Engineer: The target is a bacterial LL-diaminopimelate aminotransferase: MTQCGAAAIFTPEGQSQVRQHIDYYLENARTILDWAHRTGLKAYGGEDSPYVWLQTPDGCGSWEFFDRMLNEAGVVCTPGVGFGPCGEGYVRLTAFNTHDATREAMEQLAGLSL

The starting binder is a nanobody, numbered sequentially: QVQLQESGGGLVQAGGSLRLSCAASAADIDFNFMGWYRQAPGKERAAAAAAFGGGITPAADSVKGRFTISRDNAKNTVYLQMNSLKPEDTAVYYCAAGSLETGLFAYWGQGTQVTVSS

Structure prediction before any mutation:
């Protein structure tokens, strides 16, 4: 019987617990967005989803920026062209991680040559 | 934990071929990115080829048409077939792997030396 699980979500406590889990990852997304803002990169998403889309620097394609993040900072992203041609010029970063891992990744990205 | 083991490097004459392999041992990690990077003497490490999920990325211009990446997802193993090798291809070749959904940091192998003699 699935009644208990559904009912728990609709209680004030159940809705608060769901919001706390979402808010945890959205806090990571804000950390990523803050890094992007400080570096002058345009960034999107992270309000309702644990993913942030970064526009790559001028003249830099999705694959090239993926390689720079990986090679220079050890940070893995998803090149936007991996989702199709409309994704060219973008990469996706996951906020689906711990706060500590996210902060460390942003510290590594601070050294990225843009 | 996670270990990447490269093999297949060595000494080869210009025009020859080598096949590198990299096996990833993983507990509960889906490596949907695996790729090859190389570092020549005195140069920064650079991409050679990469595979994402079931797809294959374009090779870098310097190796286009000569290097082919392939992947055996069942074995978490990626291969680099290197043909028409040139002395400029002399480098340490590194395997890199990561999870695009939950990983922020890549795993790197220890590297395997490829030396192409003229």
């Amino acid at each position: 019987m699935t009644q208990c699980g559904a009912a728990a979500i609709f209680t004030p406590e159940g809705q608060s617990q769901v919001r706390q889990h979402i808010d945890y990852y959205l806090e990571n997304a804000r950390t990523i967005l803050d890094w992007a803002h400080r570096t002058g990169l345009k960034a999107y998403g992270g309000e309702d989803s644990p993913y942030v889309w970064l526009q790559t620097p001028d003249g830099c394609g999705s694959w090239e920026f993926f390689d720079r993040m990986l090679n220079e900072a050890g940070v893995v992203c998803t090149p936007g062209v991996g989702f199709g041609p409309c994704g060219e010029g973008y990469v996706r970063l996951t906020a689906f991680n711990t706060h500590d891992a996210t902060r460390e990744a942003m510290e590594q990205l601070a050294g990225l040559s843009l | 934990q996670v270990q990447l083991q490269e093999s297949g490097g060595g000494l080869v004459q210009a025009g020859g071929s080598l096949r590198l392999s990299c096996a990833a041992s993983a507990a509960d990690i889906d490596f949907n990115f695996m790729g090859w990077y190389r570092q020549a003497p005195g140069k920064e490490r650079a991409a050679a080829a990469a595979a994402f999920g079931g797809g294959i990325t374009p090779a870098a211009d310097s190796v286009k048409g000569r290097f082919t990446i392939s992947r055996d997802n069942a074995k978490n193993t990626v291969y680099l077939q290197m043909n028409s090798l040139k002395p400029e291809d002399t480098a340490v070749y590194y395997c890199a792997a990561g999870s695009l959904e939950t990983g922020l940091f890549a795993y790197w192998g220890q590297g395997t030396q490829v030396t192409v003699s003229s």

Where does it sit?

Analyst: Its CDR1 and CDR2 loops meet a greasy patch around target Trp63, Phe66 and Leu70, its framework hydrogen-bonds to target Asp67 and Asn71, and CDR3 pairs with the target backbone at Gly74 and Val76. All structures and binding effects here are computed, not measured.

Engineer: What does G103S do?

Analyst: Gly103, in CDR3, only grazes target Val76, Thr94 and Asn97. With serine, predicted affinity is higher, and this design becomes the incumbent. Serine touches equally little, and nearby contacts are both gained and lost; it may restrain the loop.

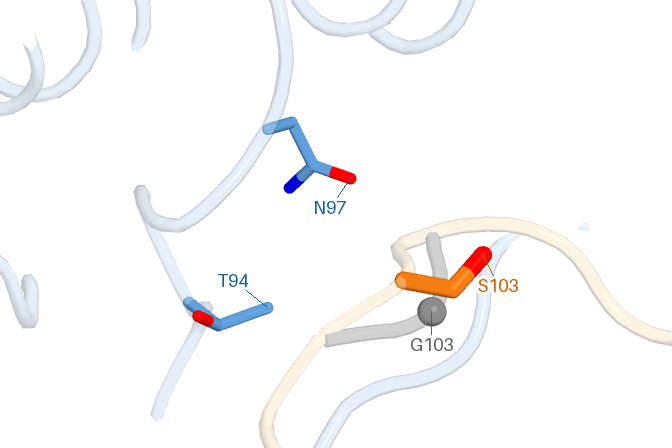
G103S near target Thr94 and Asn97, with the old side chain gray, the new orange and the target blue. These views use one predicted model apiece and draw its polar contacts as dashes; the text counts only contacts that most of the models share.

Engineer: And F33L?

Analyst: Phe33, in CDR1, rests against target Phe66 and Leu70. The modelled interaction gets much weaker. Leucine loses both and merely brushes target Val76, probably lacking the ring's reach.

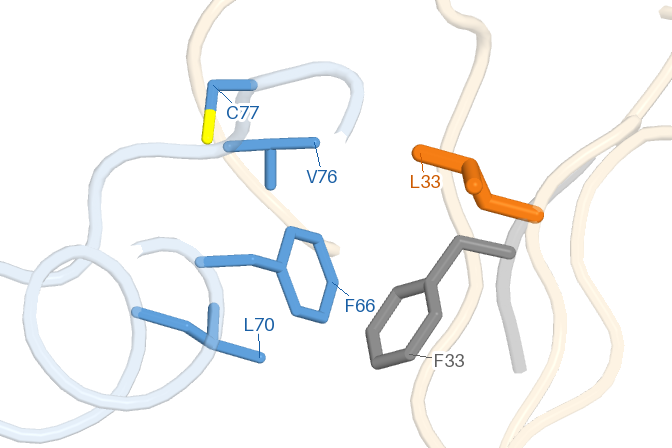
F33L beside target Phe66, Leu70 and Val76.

Engineer: What about L100F?

Analyst: Leu100, in CDR3, leans on target Val76. Predicted affinity is lower. The ring adds target Phe66, Cys77 and Thr78, but binder Glu101 loses its backbone hydrogen bond to target Thr94, so the bulk may displace the loop.

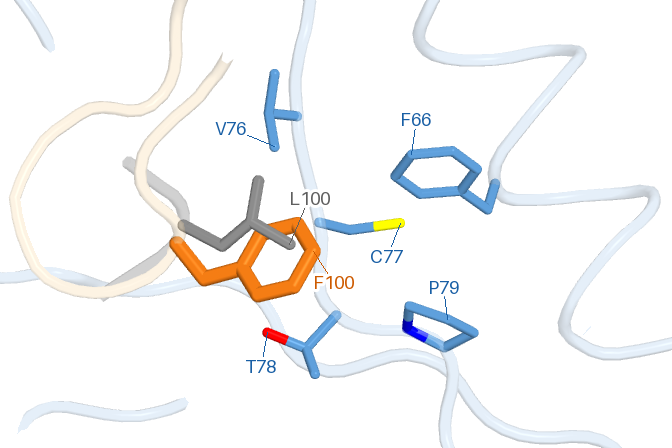
L100F beside target Phe66, Val76, Cys77 and Thr78.

Engineer: And L100I, in the same place?

Analyst: Again replacing the leucine against target Val76, this is expected to be a weaker binder. Isoleucine keeps Val76 and adds target Thr78, so the contacts do not explain the drop.

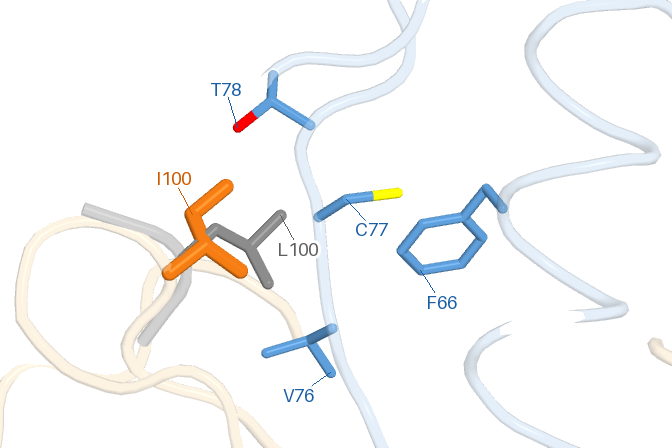
L100I beside target Val76 and Thr78.

Engineer: How does F52W+P58L+T102S fare?

Analyst: In CDR2, Phe52 touches target Trp63 and Pro79, while Pro58 skims Trp63. In CDR3, Thr102 grazes target Thr94, Phe96 and Asn97. The modelled interaction gets stronger, making this the incumbent. Trp52 covers target Phe66, Thr78 and Pro79 and hydrogen-bonds to the Cys77 backbone; Leu58 spans target Trp63, Pro79, Val81 and Gly82; Ser102 touches little. Fuller hydrophobic burial plausibly outweighs binder Glu101's lost salt bridge to target Arg92, though no substitution is isolated.

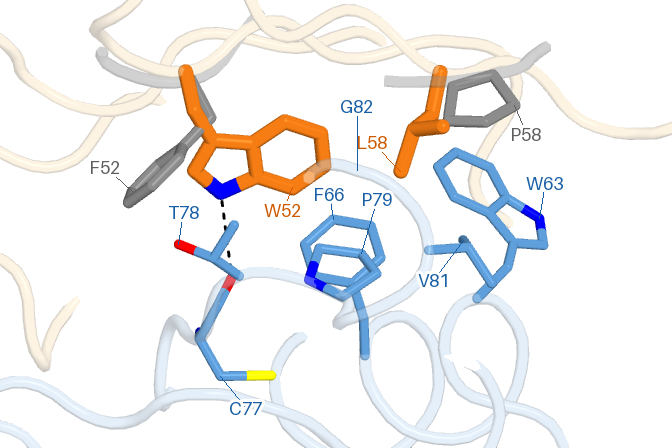
F52W+P58L near target Trp63, Cys77 and Pro79, with the old binder laid onto the new pose.

Engineer: What happens with A50S+L104I?

Analyst: Ala50, in CDR2, touches target Trp63. Leu104, in CDR3, nestles among target Val75, Thr94, Asn97 and Ala105 and pairs with the Val76 backbone. Predicted affinity is lower. Ser50 has no stable contact, Ile104 loses Thr94, and binder Ala47 leaves target Trp63 and Asp67. Either added polarity or altered branching could be responsible.

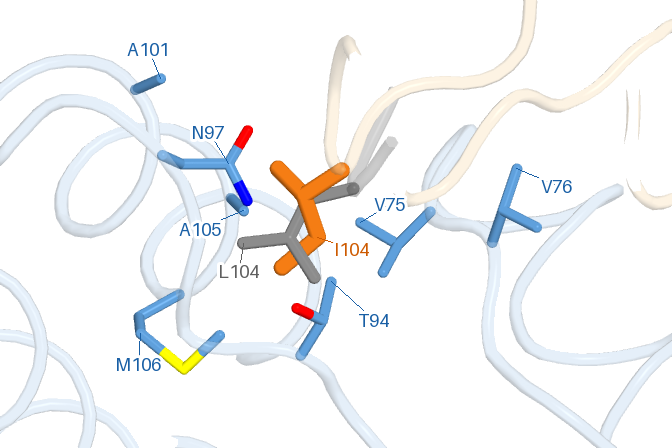
L104I among target Val75, Thr94, Asn97 and Ala105.

Engineer: And L100R+F105L?

Analyst: Leu100 now barely reaches target Phe96 and Asn97; Phe105, also in CDR3, lies on target Glu104, Ala105 and Gln108. This is expected to be a stronger binder and becomes the incumbent. Arg100 has no lasting contact, Leu105 trades Gln108 for target Ala101, and binder Leu104 gains target Leu93 and a backbone hydrogen bond to Asn97. Together they may seat CDR3 better.

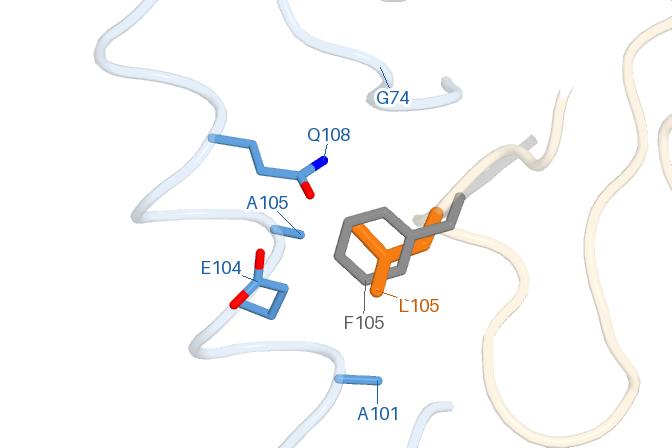
F105L beside target Ala101, Glu104, Ala105 and Gln108.

Engineer: What of F33L+L58I+S102G?

Analyst: Phe33 covers target Phe66, Leu70 and Val76; Leu58 spans target Trp63, Pro79, Val81 and Gly82; Ser102 skims target Asn97 and Ala101. Predicted affinity is far lower. Ile58 keeps leucine's partners and Gly102 touches little, but Leu33 loses Leu70. F33L is the likeliest cause, given its earlier effect alone.

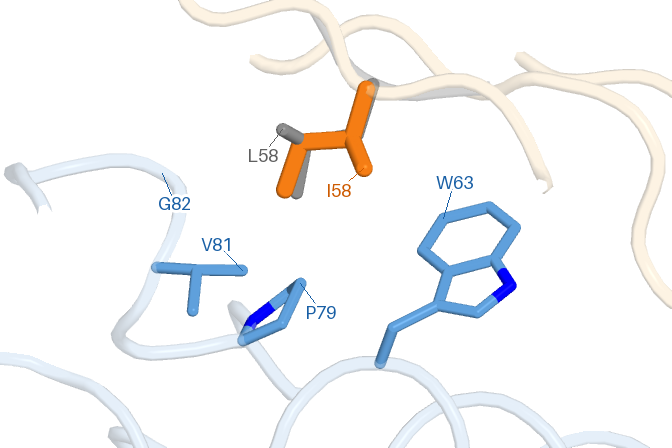
L58I beside target Trp63, Pro79, Val81 and Gly82.

Engineer: How about W52F+L105R+A106P?

Analyst: Trp52 bonds to the target Cys77 backbone, Leu105 lies on target Ala101, Glu104 and Ala105, and CDR3's Ala106 pairs with the target Gly74 backbone. The modelled interaction gets weaker. Arg105 gains a salt bridge to Glu104, but both bonds to the target backbone vanish, since phenylalanine lacks the indole NH and proline the amide NH. Those losses probably outweigh the gain.

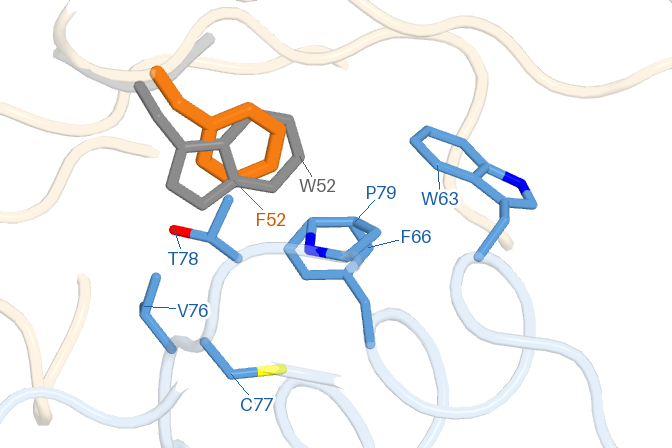
W52F beside target Phe66, Cys77, Thr78 and Pro79.

Engineer: And N32D+F33Y?

Analyst: Asn32, in CDR1, has no stable contact; Phe33 covers target Phe66, Leu70 and Val76. Predicted affinity is about the same, so the incumbent stays. Asp32 remains uninvolved and Tyr33 keeps the same partners, suggesting that either aromatic ring serves.

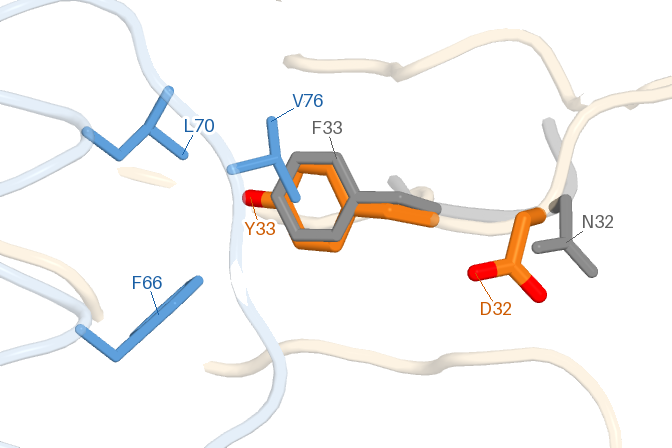
N32D+F33Y near target Phe66, Leu70 and Val76.

Engineer: What does I56V+L58I+L104F do?

Analyst: Ile56, in CDR2, touches target Gly82 and Phe83, Leu58 spans target Trp63 and the Pro79 region, and Leu104 sits among target Leu93, Thr94, Asn97, Thr102 and Ala105. The design is expected to be a much weaker binder. Val56 loses Phe83, and Ile58 loses target Val81 and Gly82. Phe104 reaches target Ile32 but drops Thr94 and the Asn97 hydrogen bond, while binder Tyr37 leaves target Asp67. The ring may push the binder aside, though the causes are entangled.

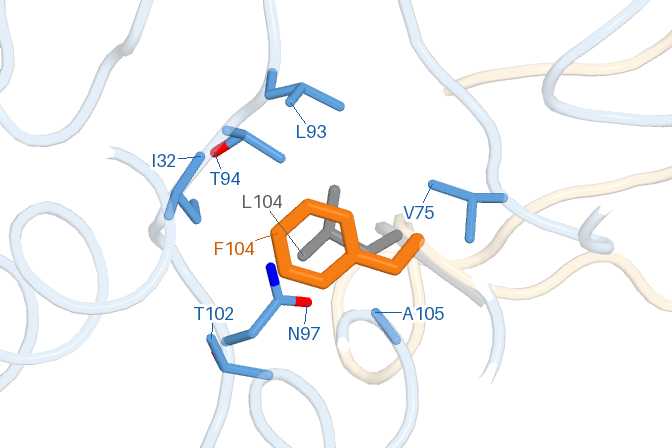
L104F among target Ile32, Leu93, Thr94 and Asn97.

Engineer: And F33I+L58N?

Analyst: Phe33 covers target Phe66, Leu70 and Val76; Leu58 spans target Trp63, Pro79, Val81 and Gly82. The modelled interaction gets far weaker. Ile33 misses Leu70 and polar Asn58 keeps only Trp63, so both hydrophobic patches are probably underfilled.

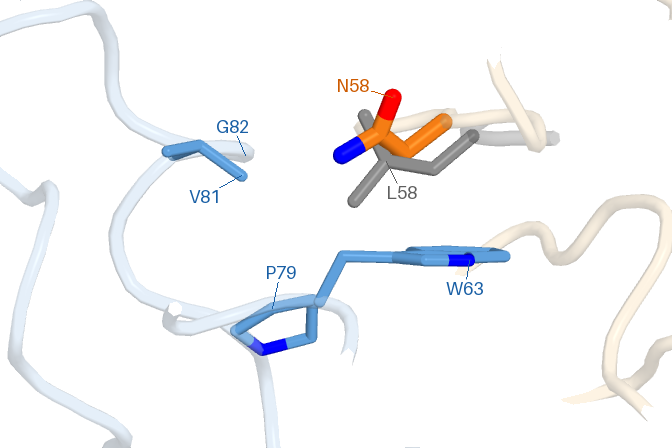
L58N beside target Trp63, Pro79, Val81 and Gly82.

Engineer: What about F31L?

Analyst: Phe31, in CDR1, makes no consistent target contact. Predicted affinity is essentially unchanged, and the incumbent stays. Leucine makes none either, as fits a position outside the interface.

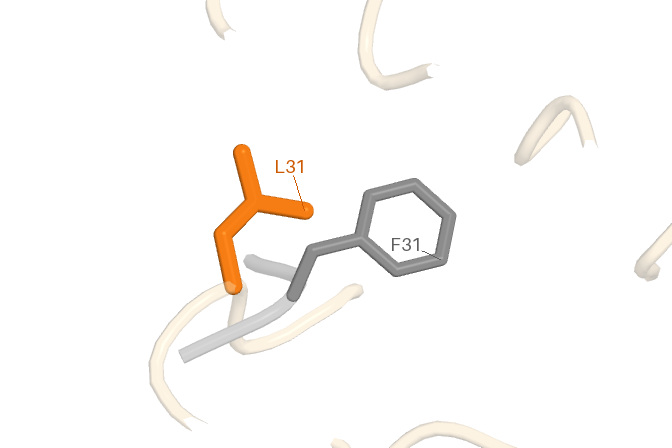
F31L, with no target residue close enough to draw.

Engineer: And I56S?

Analyst: Ile56 rests on target Gly82 and Phe83. With serine, predicted affinity is lower. It only brushes Gly82, and is presumably too small and polar to cover Phe83.

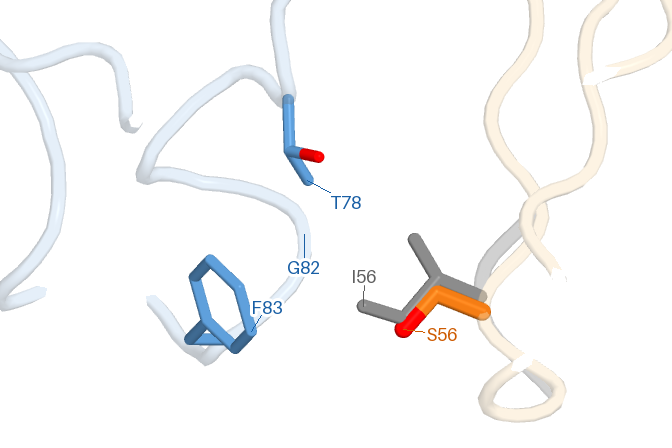
I56S beside target Gly82 and Phe83.

Engineer: How does W52F+L58E+S103G fare?

Analyst: Trp52 bonds to the target Cys77 backbone, Leu58 spans target Trp63 and the Pro79 region, and Ser103 now makes a backbone hydrogen bond to target Asn97. A weaker binder is expected. Both bonds disappear, and Glu58 loses Pro79 while placing a charge on nonpolar surface. Each could contribute.

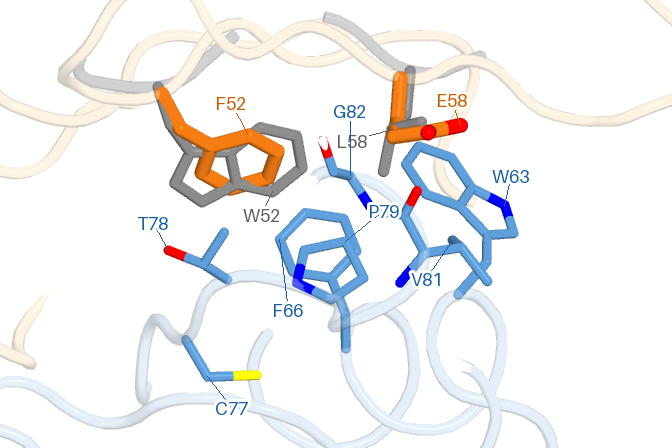
W52F+L58E near target Trp63, Cys77 and Pro79.

Engineer: And W52V+I56Y+S102V?

Analyst: Trp52 covers target Phe66, Thr78 and Pro79, Ile56 touches target Gly82 and Phe83, and Ser102 skims target Asn97 and Ala101. Predicted affinity is much lower. No reliable binding arrangement emerges, so contacts offer no explanation; losing the large indole is one possibility.

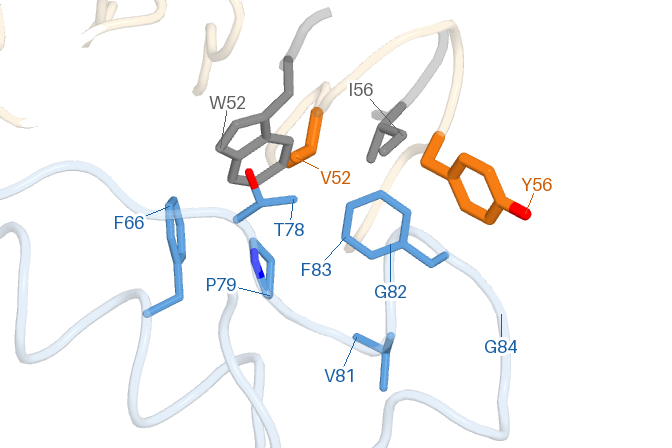
W52V+I56Y near target Phe66, Pro79 and Phe83.

Engineer: What of L58Y+A59Y+L105Y?

Analyst: Leu58 spans target Trp63 and the Pro79 region, its CDR2 neighbor Ala59 grazes Trp63, and Leu105 lies on target Ala101, Glu104 and Ala105. The modelled interaction gets much weaker. Tyr58 keeps only Trp63, Tyr105 only Glu104, and Tyr59 finds no stable partner. The rings probably fit these surfaces poorly.

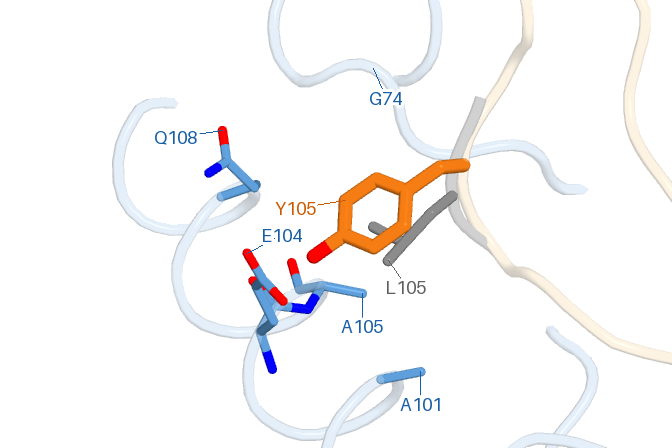
L105Y beside target Ala101, Glu104 and Ala105.

Engineer: Which design comes out best?

Analyst: The one carrying G103S+F52W+P58L+T102S+L100R+F105L, with predicted affinity far higher than at the start: QVQLQESGGGLVQAGGSLRLSCAASAADIDFNFMGWYRQAPGKERAAAAAAWGGGITLAADSVKGRFTISRDNAKNTVYLQMNSLKPEDTAVYYCAAGSRESSLLAYWGQGTQVTVSS

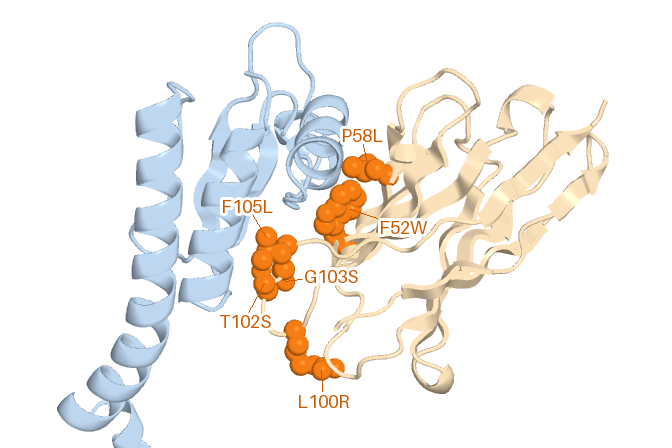
The final complex, target pale blue and binder pale orange, with changed side chains as orange spheres.

Engineer: So what does this target want from a binder?

Analyst: The predictions favor well-fitted hydrophobic side chains backed by hydrogen bonds to the target backbone. Binder position 33 wants an aromatic ring over target Phe66 and Leu70. Tryptophan suits 52, bonding to target Cys77; isoleucine suits 56, against target Phe83; and leucine suits 58, between target Trp63 and Pro79. In CDR3 they favor serine at 103, leucines at 104 and 105, and backbone pairing with target Gly74 and Val76. Framework Tyr37 and Arg45 hold target Asp67 and Asn71.

They disfavor aliphatic residues at 33 and serine at 56. On evidence from combined substitutions only, they also disfavor smaller residues at 52, polar ones at 58, rings at 58, 104 or 105, and proline at 106. Extra contacts alone, as at 100, do not ensure higher predicted affinity.